An arginine on one strand of our target, a DUF1934 domain-containing protein, reached out from among hydrophobic neighbours to hydrogen-bond with the backbone of a 67-residue minibinder. That picture, like every structure and binding outcome here, came from computer prediction, with nothing measured in the lab.

The target was this: MQKNATVQIKGTQKYPEGQEDQQELLTFGKFYERNGVFYVVYKEEGKNTTDLGEVTTFITIKAGAVILNRKGAVDLTQEFRKGILNNSIYTTCYGKLWLSVLPHKVESDLTVHGGRISLEYDLFVDDKLVSHNGLSVNVKEDIP

And the binder started as this: MRKLSVAEEAGRIVVFFIKFDLFSRRVRWYRNGRELSPEELEARQEAMLASFKRLMAEYQEEYAEEQ

Predicted structure:
């Protein structure tokens, strides 16, 4: 059921003053489908100098929605639906932060062999705009 | 205009935590189109962690006072 997969994640942040950041991660994880819902799972290792452990990321892709779960050294559950402001709590050993996202793009083009997920959203902390964000995930089933 | 609130500063650091472990060794990072070297990335990650710890302490205190 769960298949080995190569996962490429690209993140972008564009700040009100014009600065831009971009991150890219290529990693390996699991990909599977059940009842029309797709799942991507992968782990990230933190640095030992931070006392932070591993983080496992779960991405659930449904019609019209993407749910991002991060568990381990941090805890987050964030739902993305186009045009719907969604609140979440980001929890770390250093404290909690109350977030909101307002997605403008929630798209996916997936088969059981992989594909692409694309998000564009505004991030708010305490109702103040922090950045305009993008998240692109490309998944490819690994052939044995 | 250029002075961010504690919450805004913390939020900019947290944006990386939402998508990635800020401290992942396998992340490639570009700022304004230029890729950071491994040394620059490590230094930035350490500085961001130190700032995040301080800002979260300030944020927790500020939030509690507003309750």
């Amino acid at each position: 059921m769960q298949k080995n997969a190569t996962v490429q994640i690209k993140g972008t942040q564009k700040y009100p003053e014009g600065q831009e950041d971009q991150q890219e991660l290529l990693t390996f994880g699991k990909f599977y489908e059940r009842n029309g819902v797709f799942y991507v799972v992968y782990k990230e290792e933190g640095k030992n100098t931070t006392d932070l452990g591993e983080v496992t990321t779960f991405i659930t892709i449904k019609a019209g929605a993407v749910i991002l779960n991060r568990k381990g050294a941090v805890d987050l559950t964030q739902e993305f639906r186009k045009g719907i402001l969604n609140n979440s709590i980001y929890t770390t050993c250093y404290g909690k932060l109350w977030l909101s996202v307002l997605p403008h793009k929630v798209e996916s083009d997936l088969t059981v062999h992989g594909g692409r997920i694309s998000l564009e959203y505004d991030l708010f902390v305490d109702d103040k705009l922090v950045s305009h964000n993008g998240l692109s995930v490309n998944v490819k089933e690994d052939i044995p | 205009m250029r002075k961010l609130s504690v919450a805004e500063e913390a939020g900019r650091i947290v944006v990386f935590f939402i998508k990635f472990d800020l401290f992942s060794r396998r992340v490639r990072w570009y700022r304004n189109g230029r890729e950071l070297s491994p040394e620059e990335l490590e230094a930035r990650q350490e500085a961001m962690l130190a700032s995040f710890k301080r800002l979260m302490a300030e944020y927790q205190e500020e939030y509690a006072e507003e309750q």

That arginine was Arg70. The binder's first helix lay across the target's strands beside it, a loop followed, and a short strand paired with the target's strand from Glu20 to Glu24. A second helix covered the region around target Tyr94. Each step was made on the running best and judged against it.

When p.Ala10Leu and p.Tyr63Lys were introduced together, the predicted verdict for binding was improvement. In the first helix, leucine offered target Leu97 more hydrophobic surface than alanine had. In the second, a tyrosine that only grazed target Trp98 became a lysine salt-bridged to target Asp126. Either could have helped, and both were carried forward.

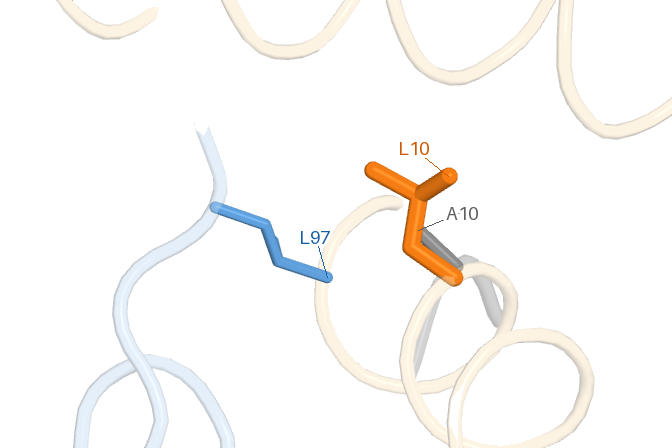
Here is p.Ala10Leu beside target Leu97, with the old side chain gray, the new one orange and the target's residues blue. Only one of the repeated predictions is pictured each time, with dashes for its possible hydrogen bonds; the description keeps to bonds found in a majority of the models.

Consider next p.Ile18Trp with p.Trp29Gln, which tended to leave modelled binding alone. The bulky tryptophan in the first helix kept target Leu76, gave up Leu99 and Leu123, and reached others, including Phe80 and Tyr121. On the binder's strand, glutamine lost the hydrogen bond to target Asp21. Gains and losses may have cancelled, and neither substitution was kept.

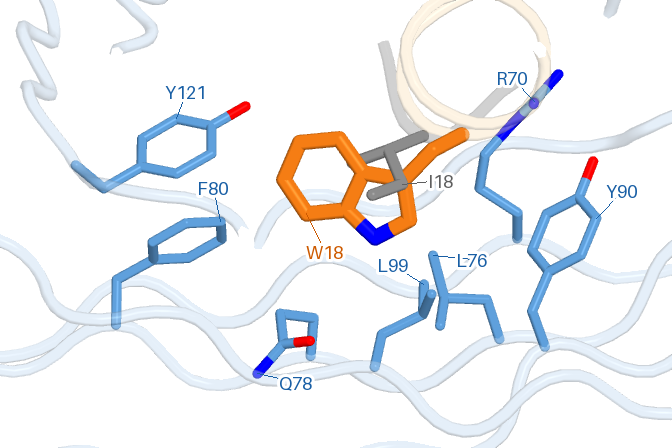
This is p.Ile18Trp among target Leu76, Phe80, Tyr90, Leu99 and Tyr121.

The substitution p.Gln60Arg left an equally good binder, by prediction. In the second helix, glutamine had hydrogen-bonded to the backbone of target Lys96, whereas arginine merely brushed Tyr94 and Gly95. A new salt bridge from binder Lys53 to target Asp51 perhaps compensated. The running best stood.

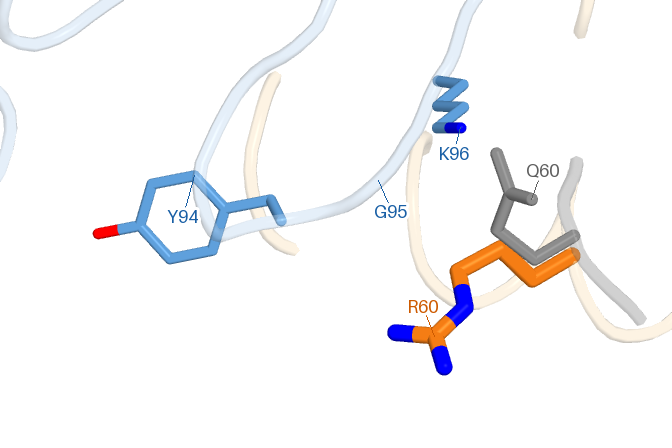
Here p.Gln60Arg appears with target Tyr94, Gly95 and Lys96.

With p.Trp29Thr, the computed verdict was no real change. Tryptophan had rested against target Gln23 and hydrogen-bonded to target Asp21, while threonine hardly reached the target. That suggested the strand could do without a large ring here, though the running best retained it.

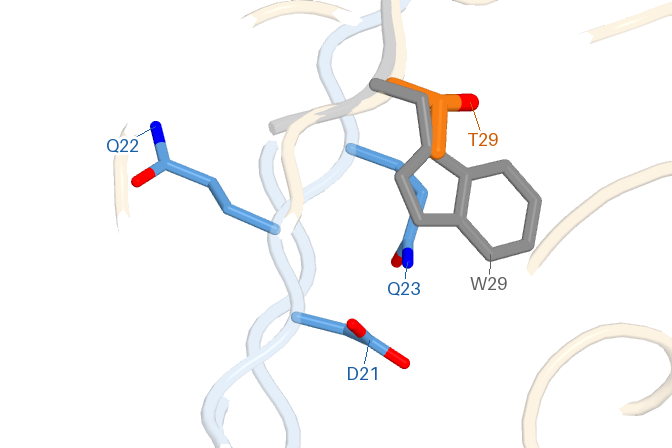
This view shows p.Trp29Thr opposite target Asp21, Gln22 and Gln23.

Take p.Tyr30Arg with p.Met56Phe, which made little difference to expected binding. Arginine lost the tyrosine's packing against target Gln22 and Glu24 but preserved the backbone pairing with Gln22. In the second helix, phenylalanine added target Leu97 to the methionine's contacts. The pair was set aside.

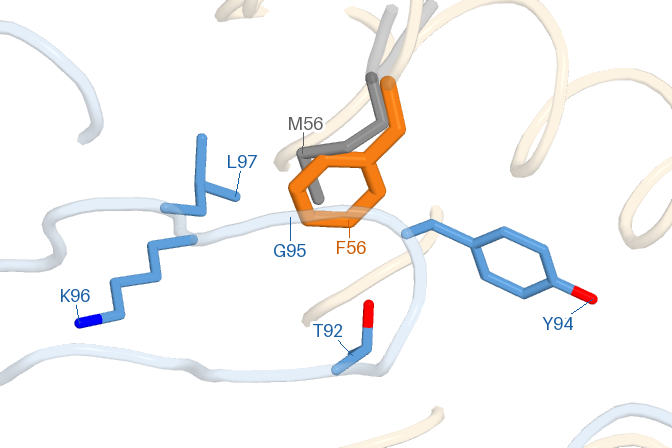
Here is p.Met56Phe near target Tyr94, Gly95, Lys96 and Leu97.

Then p.Val27Leu left the design a far stronger predicted binder. At the end of the loop, valine had touched target Gln23 and Leu25, and leucine kept only Gln23, so the local contacts did not explain the gain. Elsewhere, target Arg70 acquired a hydrogen bond to the backbone of binder Ile18 and a salt bridge with binder Asp21. The longer side chain may have resettled the loop, outweighing some lost packing and that aspartate's closeness to negatively charged target Glu44. This became the running best.

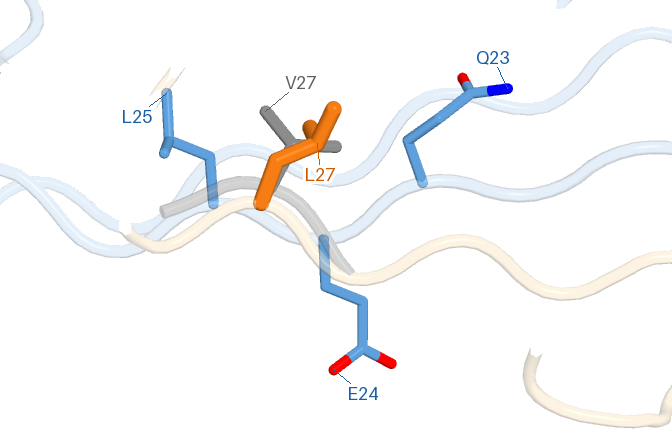
This is p.Val27Leu alongside target Gln23, Glu24 and Leu25.

When p.Tyr30Leu went in, the modelled verdict was about the same, and tyrosine stayed. Leucine, like arginine before it, shed side-chain packing but held the backbone bond to target Gln22, while binder Arg28 gained a salt bridge to target Glu24. Strand pairing seemed to be this position's main job.

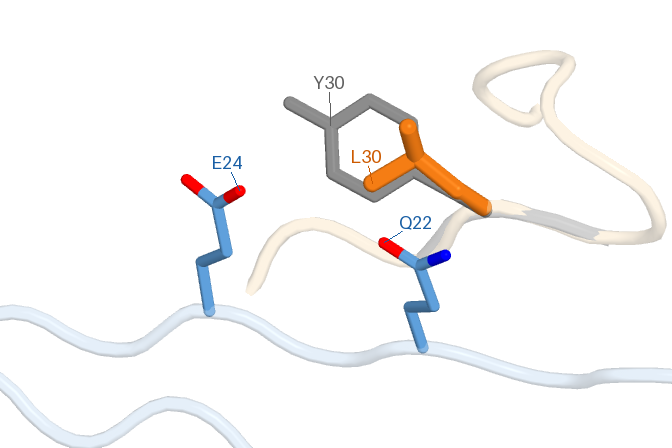
Here p.Tyr30Leu faces target Gln22 and Glu24.

Now consider p.Ser5Asp with p.Phe20Lys, which worsened predicted binding greatly. The aspartate, near the binder's beginning, formed a salt bridge with target Lys128. But the loop's phenylalanine had lain over target Ile9, Gly11, Gln23 and Leu25, its backbone bonded to Arg70. Lysine went instead to target Asp51, Gly53 and Val55, and the binder shifted on the target. Putting a charge in place of that ring was the likelier culprit, although this step could not separate the two. Both were dropped.

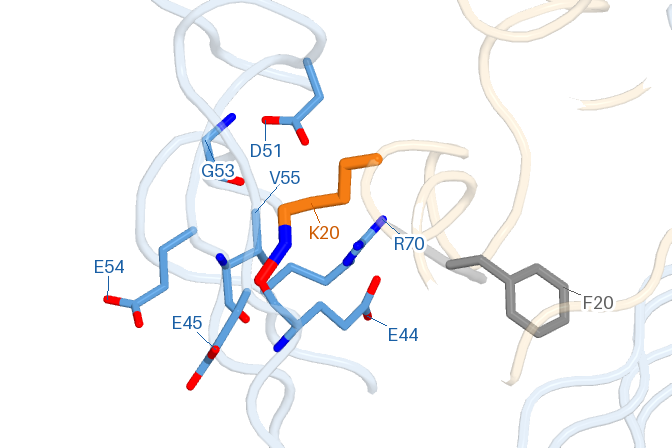
With the old binder laid onto the new pose, p.Phe20Lys is shown near target Asp51, Gly53, Val55 and Arg70.

Together, p.Arg31Ser and p.Met56Ile left a binder computed to be about as good. On the strand, serine replaced a salt bridge to target Asp21 with a hydrogen bond, and in the second helix isoleucine met target Tyr94 and Gly95 as methionine had. The partners were preserved, and so was the running best.

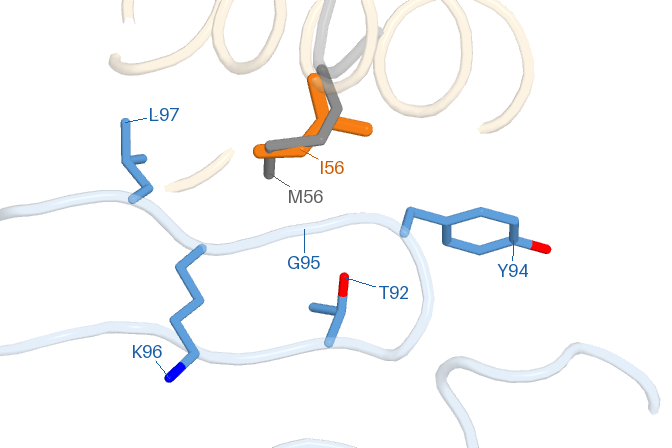
This view places p.Met56Ile by target Thr92, Tyr94 and Gly95.

When p.Val15Arg was introduced, the predicted verdict was severe impairment. Valine, in the first helix, had sat against target Gln13 and Leu123. Arginine left Leu123 and hydrogen-bonded to target Tyr15, while binder Arg12 lost both its contact with that tyrosine and its salt bridge to target Glu17. The long, charged newcomer apparently displaced a useful neighbour, and it was rejected.

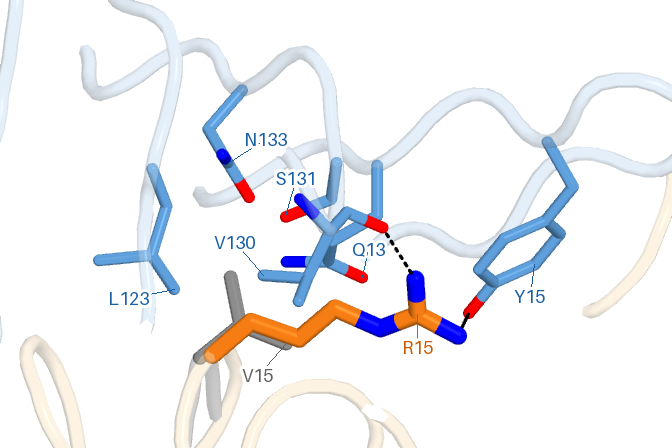
Here is p.Val15Arg among target Gln13, Tyr15 and Leu123.

Look at p.Leu10His, which sharply weakened modelled binding. Histidine still touched target Leu97, but binder Ala7 and Glu8 came away from target Asp126 and Lys128, and the salt bridge to target Arg70 disappeared. A polar ring probably suited this hydrophobic spot less well than alanine or leucine, unsettling the helix. Leucine stayed.

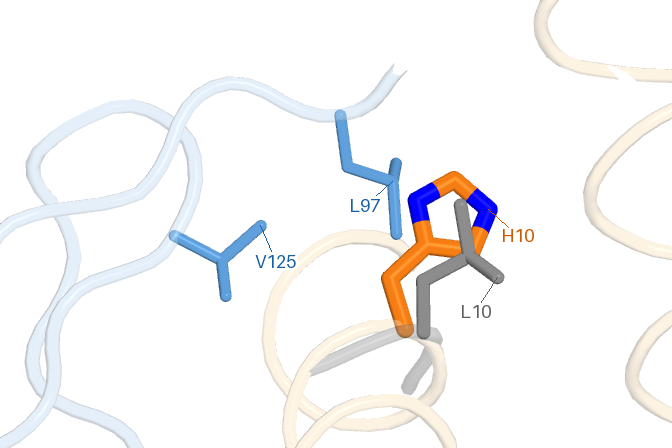
This is p.Leu10His next to target Leu97 and Val125.

The substitution p.Phe20Met left a much weaker binder in the prediction. Methionine still reached target Ile9, Gln23 and Leu25, but lost Gly11. Target Arg70 also lost its hydrogen bonds to the binder backbone at positions 18 and 20, and its salt bridge. A glycine in a strand leaves a hollow that a flat ring can cover, which may be why neither flexible replacement, charged or hydrophobic, could stand in. Phenylalanine was retained.

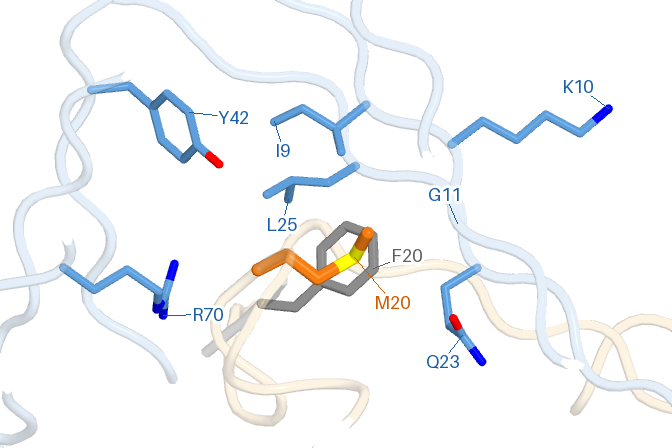
Here p.Phe20Met is drawn with target Ile9, Gly11, Gln23, Leu25 and Arg70.

For p.Phe17Ile, the computed verdict was essentially no change. This first-helix position lost target Leu52, but isoleucine still leaned on Tyr90, and its backbone bonded to both Arg70 and Tyr90. Here a hydrophobic side chain without a ring seemed sufficient, though it did not displace the running best.

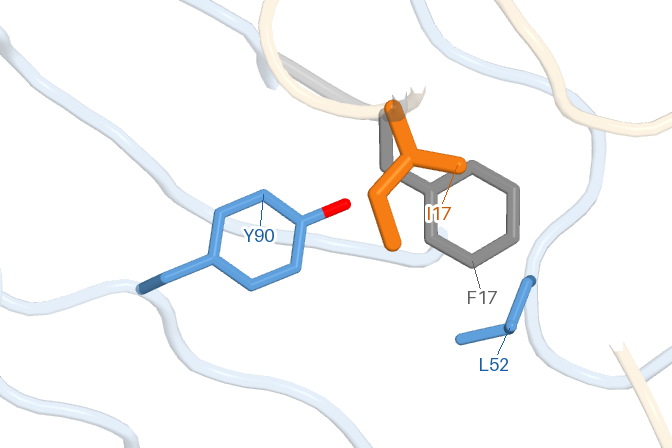
This view shows p.Phe17Ile with target Leu52 and Tyr90.

Consider p.Lys63Leu, which tended to leave predicted binding where it was. The second helix traded its salt bridge with target Asp126 for hydrophobic contact with Trp98. The charge therefore looked replaceable, but with nothing gained, lysine remained.

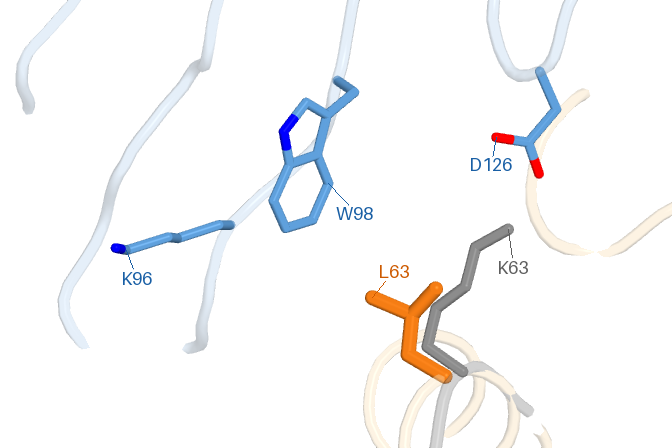
Here is p.Lys63Leu near target Lys96, Trp98 and Asp126.

Then p.Val15Ala left the design a stronger binder, as modelled. Alanine only skimmed target Gln13 and Leu123, where valine had made full contact. One helical turn along, binder Lys19 exchanged a hydrogen bond to the backbone of target Gly134 for packing and a hydrogen bond with Asn133. Together with the arginine result, this suggested a tight space where less bulk let the helix settle. Alanine was carried forward.

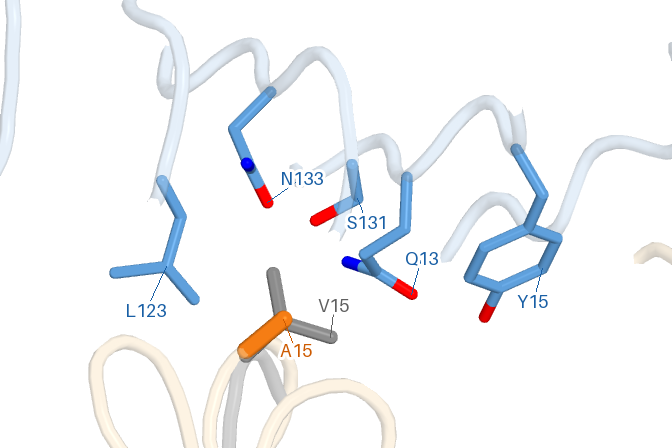
This is p.Val15Ala among target Gln13, Leu123, Ser131 and Asn133.

When p.Ser24Ala and p.Arg25Lys were introduced, the predicted verdict was little change. In the loop, a hydrogen bond to target Glu44 and a salt bridge to Glu45 gave way to simple packing, while the backbone pairing with Glu45 survived. Such polar bonds compete with water, which may be why losing them cost so little. Neither substitution was adopted.

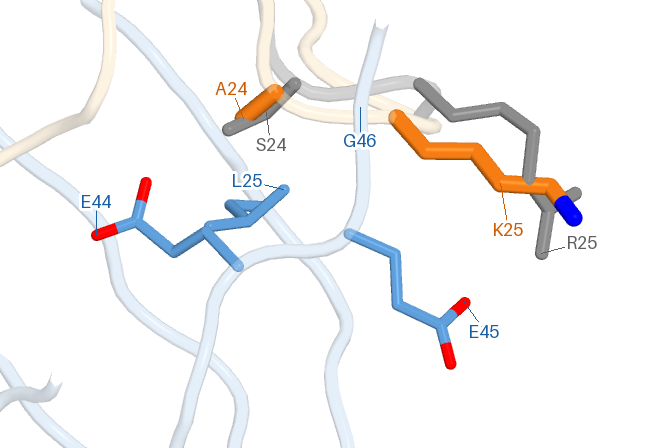
Here p.Ser24Ala and p.Arg25Lys appear beside target Leu25, Glu44 and Glu45.

So the best design of the series carried p.Ala10Leu, p.Val15Ala, p.Val27Leu and p.Tyr63Lys. It ranked far above the start in predicted binding, and its interface was modelled with confidence.

Its sequence was this: MRKLSVAEELGRIVAFFIKFDLFSRRLRWYRNGRELSPEELEARQEAMLASFKRLMAEYQEEKAEEQ

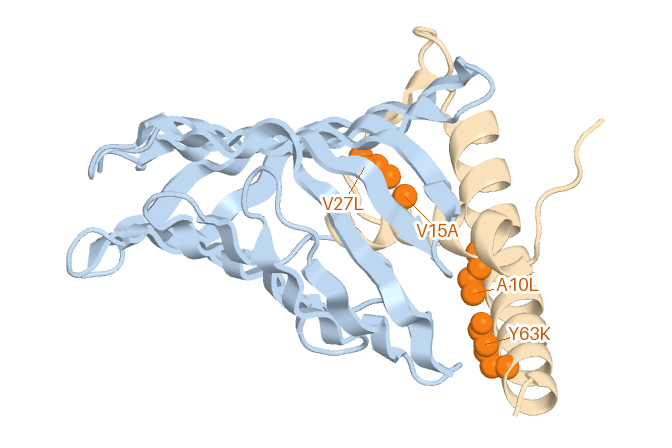
The whole final complex is shown with the target pale blue, the binder pale orange and the side chains that differ from the start as orange spheres.

What, then, did this target want? The predictions favored phenylalanine at binder position 20, covering target Gly11, with the nearby backbone and binder Asp21 engaging target Arg70. They favored leucine over valine at binder position 27, a hydrophobic residue such as leucine at 10, and a small one at 15. Hydrophobic side chains at binder positions 17, 18 and 56 stayed in contact in more than one shape. The binder's strand appeared to rely on backbone pairing, tolerating the substitutions tried at 29 to 31, and positions 24, 25, 60 and 63 were similarly forgiving. What the predictions argued against in the binder was a polar ring at 10, a long charged side chain at 15, and a flexible chain in place of the aromatic ring at 20.